The target was a pseudomurein-binding protein from Methanosphaera, or possibly a single domain of it. The binding site comprised helical surfaces and neighboring loops, where hydrophobic side chains lay among charged and polar ones. The binder was a nanobody (VHH), numbered sequentially along its chain. All structures, and every gain, loss or lack of change described here, were computed rather than measured.

Target sequence: MKIKKRIKAKLTKNEYRSIVDKVIQYNQRHGKLPTYITFEDEKIYKNEYMEAIEYANKFILENGRNPEKVVIYEKKHNH

Starting nanobody sequence: QVQLVESGGGLVQPGGSLRLSCAASGFSISSDSMSWVRQAPGEGFEWVSSILSDGSTYDGDSAKGRFTTSRDDAKNTLYLQMSNLQPEDTGVYYCATWKFLEGIWIIYSWGQGTQVTVSS

In silico complex, binder last:
Amino acid sequence: MKIKKRIKAKLTKNEYRSIVDKVIQYNQRHGKLPTYITFEDEKIYKNEYMEAIEYANKFILENGRNPEKVVIYEKKHNH
Amino acid sequence: QVQLVESGGGLVQPGGSLRLSCAASGFSISSDSMSWVRQAPGEGFEWVSSILSDGSTYDGDSAKGRFTTSRDDAKNTLYLQMSNLQPEDTGVYYCATWKFLEGIWIIYSWGQGTQVTVSS
């Protein structure tokens, strides 16, 4: 069992939307996805917020509603 | 305030027609791609159709030739015209907005759904 994932943040529905809005706004301004975004003094890196977005998409498609919570798992950041 | 509200569902006989509406508030639909999806009770979601930000439409296999997706930018509203409805079209129909960014897609907003029941 690979239970080594560490939780970086637990987002409410509104906090998740705020993170998605930051990603979209950055992309609109710069033509690329941000390497990271900042949330409550944490850096949420691209592979981390992409995983959260994939979770939220799947949840919405399976349940027909927003998830009440979205967890950001800490992931390895390499060059 | 980003919100999507579906309406226009109801009970219809096989072979009948319905027009669903999805009213958007808090954003302009003209800048986003949008989709209709549906869910029968106890089933997974099925993609019905999409309309991209450039106005192109794409239909799922179950919708081809029977359903037409359109928009009215002045009313900020998405439509699904359904014809020749059959019992297997029964379900809750949702609209959703999404963006495609660098190889990922993001469901930005989705509605509460409107019930469509096709029964003799």

The starting design engaged the target mainly through its third complementarity-determining region (CDR3), which reached from target Lys32 and Leu33 across Ile24 and Ile53 to Asn57, Ile60 and Leu61. Framework residues Phe45, Tyr94 and Trp110 met the target between Ile60 and Asn66. Each mutant was compared with the parent sequence, meaning the best design at that point.

Mutation of Glu102 to Tyr in CDR3 was computed to be unfavorable. The glutamate had packed against target Lys32 and Leu33, hydrogen bonded to the Leu33 backbone and formed a salt bridge with Lys46. The mutant could not be placed reliably on the target, so its contacts were unknown, but a bulky, neutral ring plausibly suited this lysine-flanked spot less well than a carboxylate.

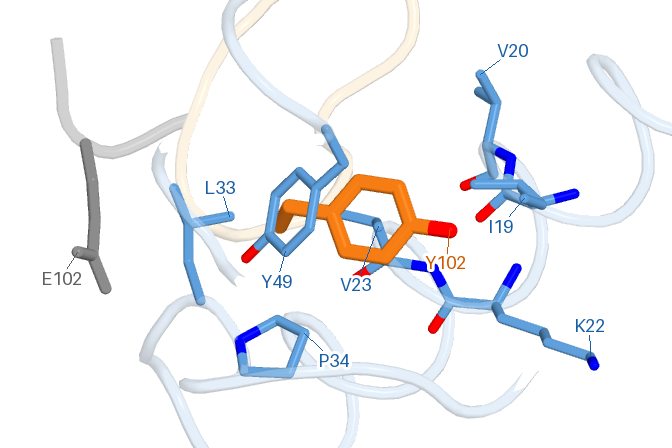
Glu102 to Tyr, overlaid on the parent pose near target Val23, Leu33, Pro34 and Tyr49, with the old side chain in gray, the new one in orange and target residues in blue. Only one of the repeated predictions is pictured each time, with dashes for its possible hydrogen bonds; some don't hold up in repeat predictions, and the text doesn't count them.

Changing Ile107 to Gln in CDR3 was predicted to weaken binding. The isoleucine had rested on target Asn57, Ile60 and Leu61, with its backbone hydrogen bonded to Asn57. The mutant's pose was uncertain, although a polar amide would be expected to match this largely aliphatic patch poorly.

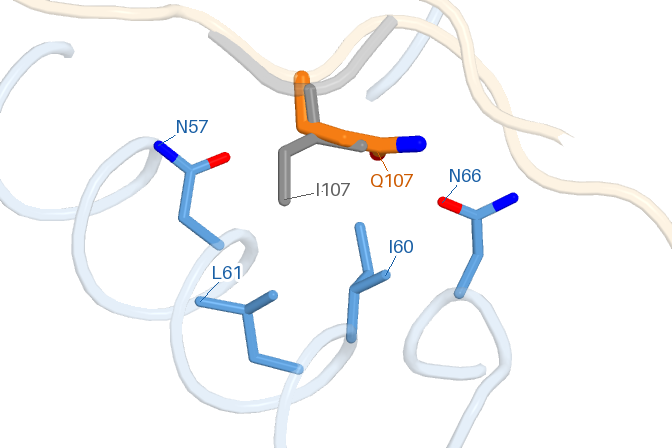
Ile107 to Gln, with target Asn57, Ile60, Leu61 and Asn66.

The Tyr108 to Asp mutant, also in CDR3, was predicted to bind worse. Tyrosine had covered target Val20, Asp21 and Ile24, with hydrogen bonds to Asp21 and, through the backbone, to Arg17. No dependable pose emerged for the mutant. Aspartate probably sacrificed the ring's packing while bringing a negative charge close to Asp21.

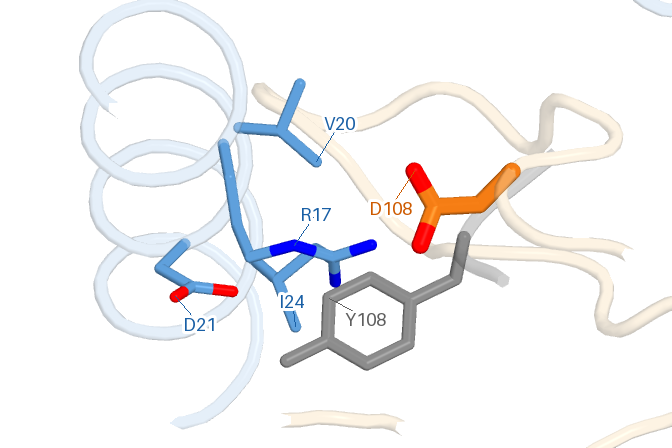
Tyr108 to Asp, overlaid on the parent pose beside target Arg17, Val20, Asp21 and Ile24.

With Ser109 changed to Glu in CDR3, predicted binding was greatly improved. Serine had only grazed target Arg17, whereas glutamate formed a salt bridge with it and a hydrogen bond to Asn66. The added reach and complementary charge likely accounted for the gain. This mutant became the parent sequence.

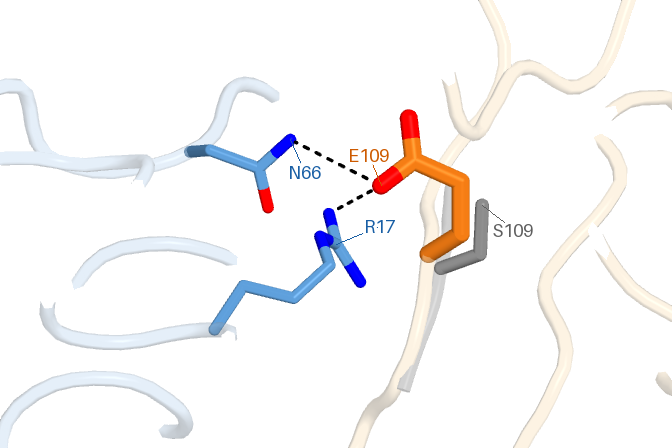
Ser109 to Glu, with target Arg17 and Asn66.

The modelled interface improved on mutation of Ile104 to Leu in CDR3. Both isomers contacted target Leu33, Met50 and Ile53, and binder Trp105 additionally packed against Asn57 in the mutant. Moving the branch away from the backbone may have eased the fit to this hydrophobic patch, though the contacts did not establish that. Leu104 was carried forward.

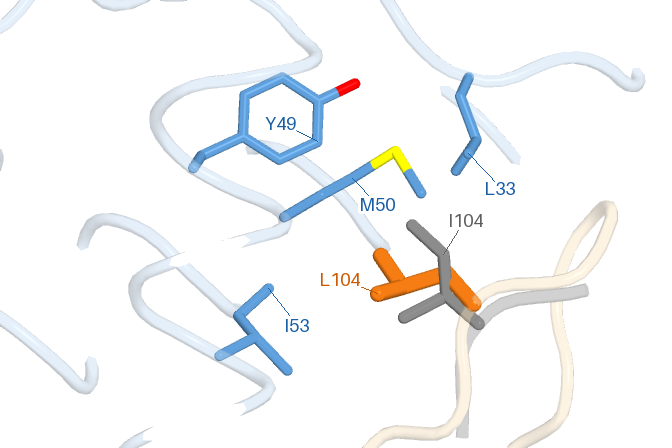
Ile104 to Leu, with target Leu33, Tyr49, Met50 and Ile53.

Leu101 to Phe in CDR3 reduced predicted binding. Phenylalanine kept the leucine's contacts with target Ile24, Asn27 and Leu33. Further along the loop, binder Ile106 gained contact with Val20, while Tyr108 ceased to pack against Arg17. The larger ring may have shifted the loop, and the parent sequence was kept.

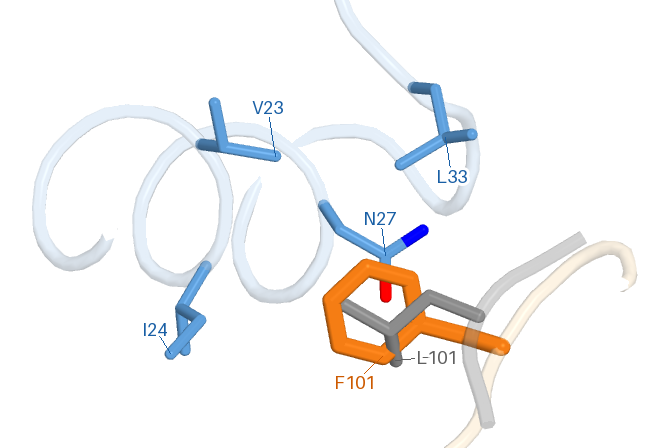
Leu101 to Phe, with target Val23, Ile24, Asn27 and Leu33.

When Glu109 was changed to Tyr, the modelled interface deteriorated. The ring lay against target Arg17 but could not replace the salt bridge. Together with the earlier result for serine, this suggested that the position benefited from negative charge more than from size.

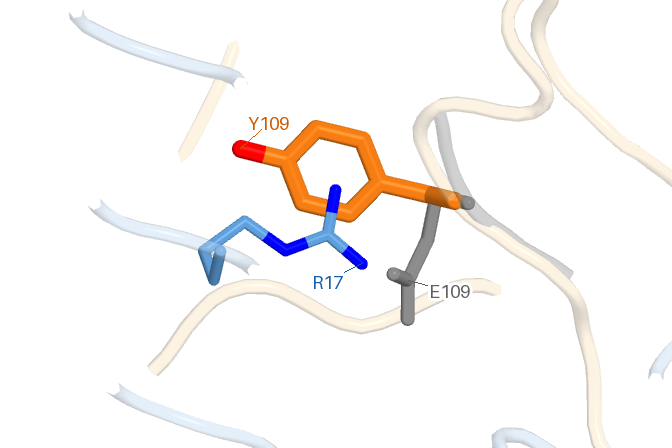
Glu109 to Tyr, with target Arg17.

Ser56 to Thr in CDR2 left predicted binding essentially unchanged. Neither residue made lasting contact with the target, and the loss of packing between binder Trp105 and target Asn57 carried no evident cost. The mutation was not adopted.

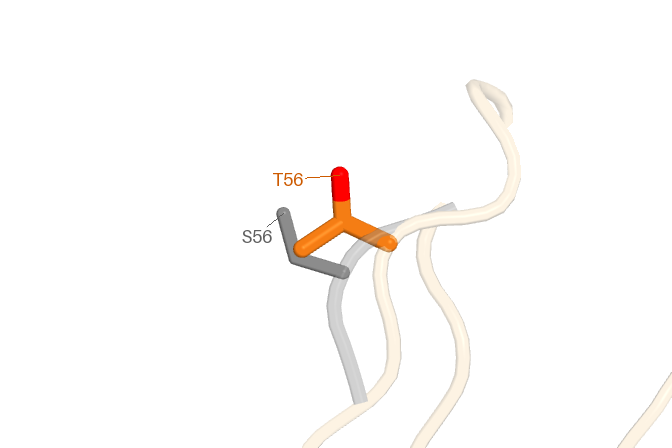
Ser56 to Thr, with no target residue near enough to be shown.

Mutation of Asp32 to Phe in CDR1 was predicted to strengthen binding. Aspartate had made no persistent target contact, whereas phenylalanine packed against Ile24. Binder Trp110 also gained a backbone hydrogen bond to target Asn66, while Trp105 lost its packing on Asn57. The benefit probably came from extending the nonpolar cover over Ile24 with a residue outside CDR3. Phe32 joined Leu104 and Glu109 in the parent sequence.

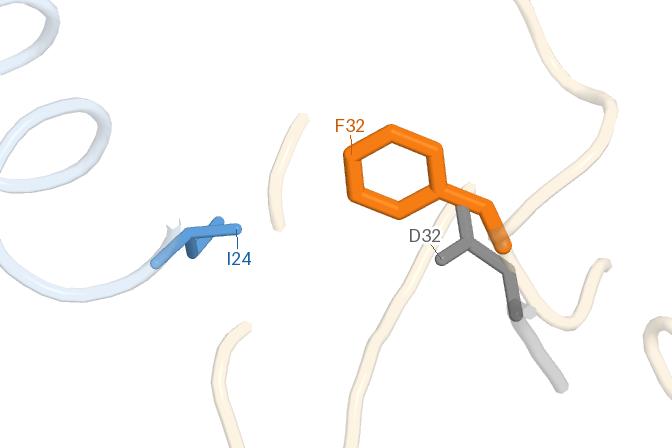
Asp32 to Phe, with target Ile24.

Predicted binding was reduced for the Tyr108 to Phe mutant. Tyrosine had packed against target Arg17, Val20, Asp21 and Ile24, but phenylalanine touched only Val20, and the hydrogen bonds to Asp21 and Arg17 disappeared. Since these side chains differ only by a hydroxyl, its bond to Asp21 likely helped hold the ring in place.

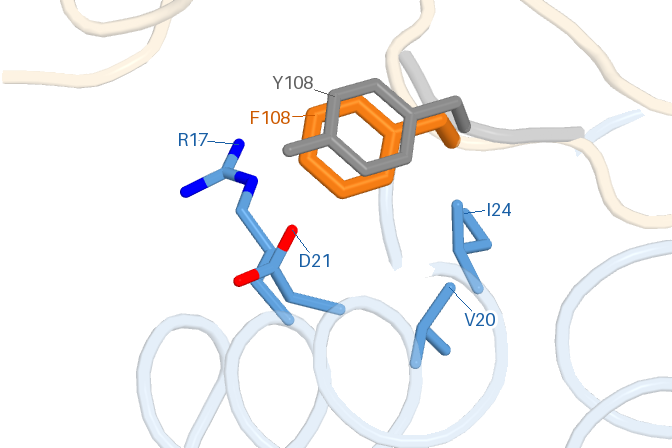
Tyr108 to Phe, with target Arg17, Val20, Asp21 and Ile24.

Ile107 to Gln, now made in the updated parent sequence, was computed to be strongly unfavorable. Glutamine kept the backbone hydrogen bond to target Asn57 and contact with Asn57 and Ile60, but no longer packed against Leu61. The backbone hydrogen bond from binder Trp110 to Asn66 was also lost. These changes were consistent with a polar side chain seating poorly on a hydrophobic surface.

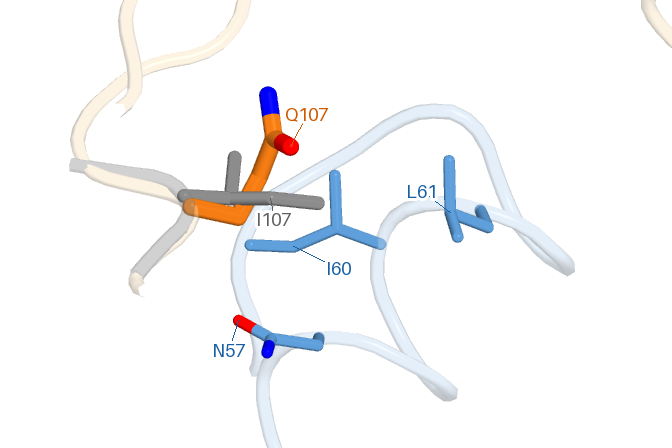
Ile107 to Gln, with target Asn57, Ile60 and Leu61.

Asp54 to Gly in CDR2 was computed to be roughly neutral. Neither residue engaged the target consistently, which probably explained why removing the charge and side chain mattered so little. Asp54 was retained.

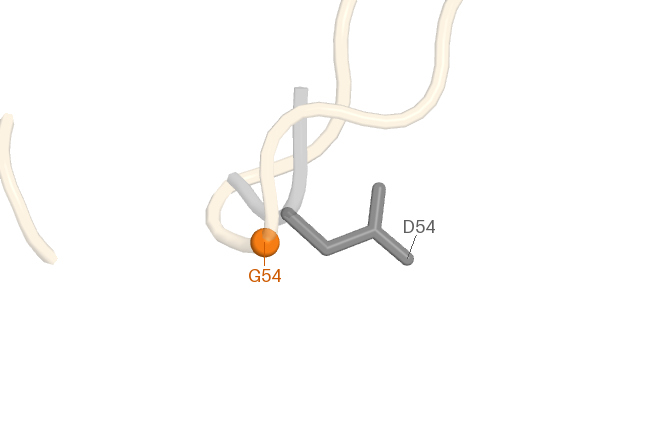
Asp54 to Gly, with no target residue close enough to appear.

Changing Tyr108 to Ser was predicted to weaken binding. Serine sustained none of the tyrosine's contacts with target Arg17, Val20, Asp21 and Ile24, and neighboring binder Glu109 lost its hydrogen bond to Asn66. A hydroxyl on a short side chain was thus no substitute. With the aspartate and phenylalanine mutants, this implied that the site needed the ring and its hydroxyl together.

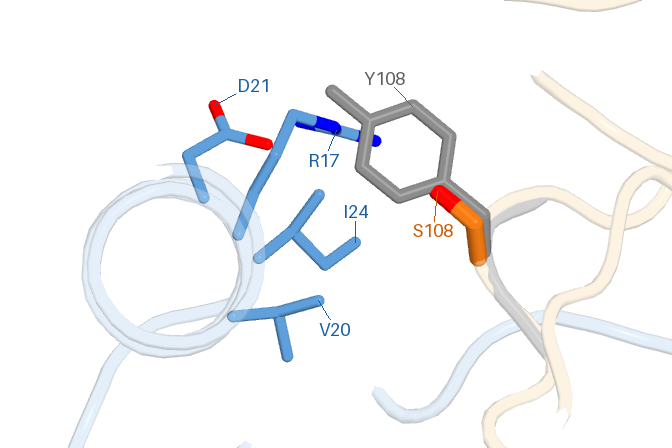
Tyr108 to Ser, with target Arg17, Val20, Asp21 and Ile24.

For Leu101 to Ile, predicted binding was about the same. Isoleucine maintained contact with target Asn27 and Leu33 but not Ile24, which binder Phe32 and Tyr108 also covered. The position appeared to tolerate an aliphatic residue of equal size better than the larger phenylalanine. Leucine remained in the parent sequence.

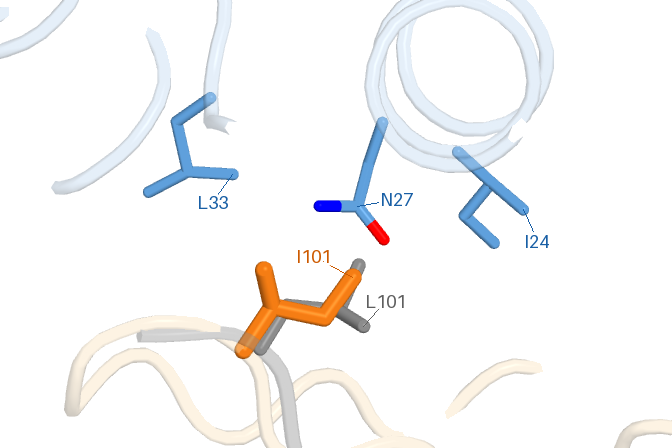
Leu101 to Ile, with target Ile24, Asn27 and Leu33.

The Ile107 to Met mutant was predicted to bind worse. Methionine preserved the contacts with target Asn57, Ile60 and Leu61, including the backbone hydrogen bond, and binder Glu102 gained a hydrogen bond to the Lys32 backbone. However, binder Trp110 lost its packing on Leu61 and its backbone hydrogen bond to Asn66. Glutamine had disrupted the same bond, suggesting that the compact, branched isoleucine supported Trp110 better than either longer, flexible side chain.

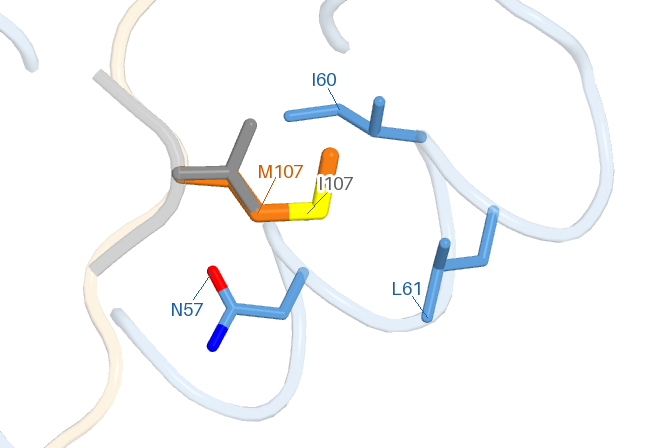
Ile107 to Met, with target Asn57, Ile60 and Leu61.

Mutation of Leu52 to Ser in CDR2 had no appreciable effect on predicted binding and was not carried forward. As at positions 54 and 56, neither the old nor the new residue stayed in contact with the target.

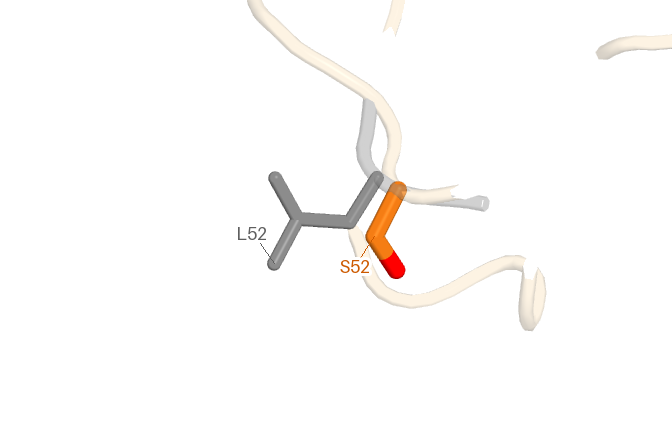
Leu52 to Ser, with no target residue within range of the view.

The best design overall combined Asp32 to Phe, Ile104 to Leu and Ser109 to Glu. Its interface was modelled with confidence, and it was predicted to bind far better than the starting nanobody.

Final nanobody sequence: QVQLVESGGGLVQPGGSLRLSCAASGFSISSFSMSWVRQAPGEGFEWVSSILSDGSTYDGDSAKGRFTTSRDDAKNTLYLQMSNLQPEDTGVYYCATWKFLEGLWIIYEWGQGTQVTVSS

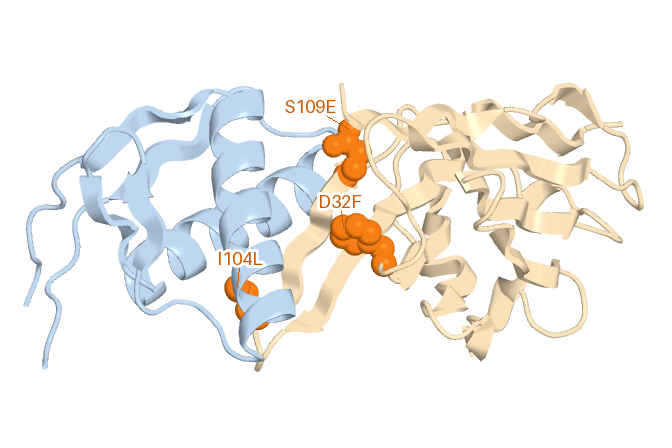
The final complex, with the target in pale blue, the nanobody in pale orange and the side chains that differ from the starting design as orange spheres.

Overall, the predictions favored a CDR3 that laid nonpolar side chains on the target helices and supplied polar partners for Arg17 and Asp21. The largest gain came from glutamate at binder position 109, paired with target Arg17. Position 108 called for tyrosine, whose ring covered Val20 and Ile24 and whose hydroxyl could bond to Asp21. Isoleucine was preferred at 107 against Ile60 and Leu61, leucine at 104 against Leu33, Met50 and Ile53, and leucine or isoleucine at 101 beside Asn27 and Leu33. Phenylalanine at 32 added cover over Ile24. Glutamate was favored over tyrosine at 102, near Lys32 and Leu33, although its initial salt bridge to Lys46 was not evident in the final model. Backbone hydrogen bonds from binder Trp105 and Ile107 to Asn57, and from Trp110 to Asn66, accompanied this packing.

The predictions argued against aromatic replacements at 101, 102 and 109, longer or polar side chains at 107, and loss of either the ring or the hydroxyl at 108. The mutations tested in CDR2, which made no lasting contact with the target, offered no computed advantage.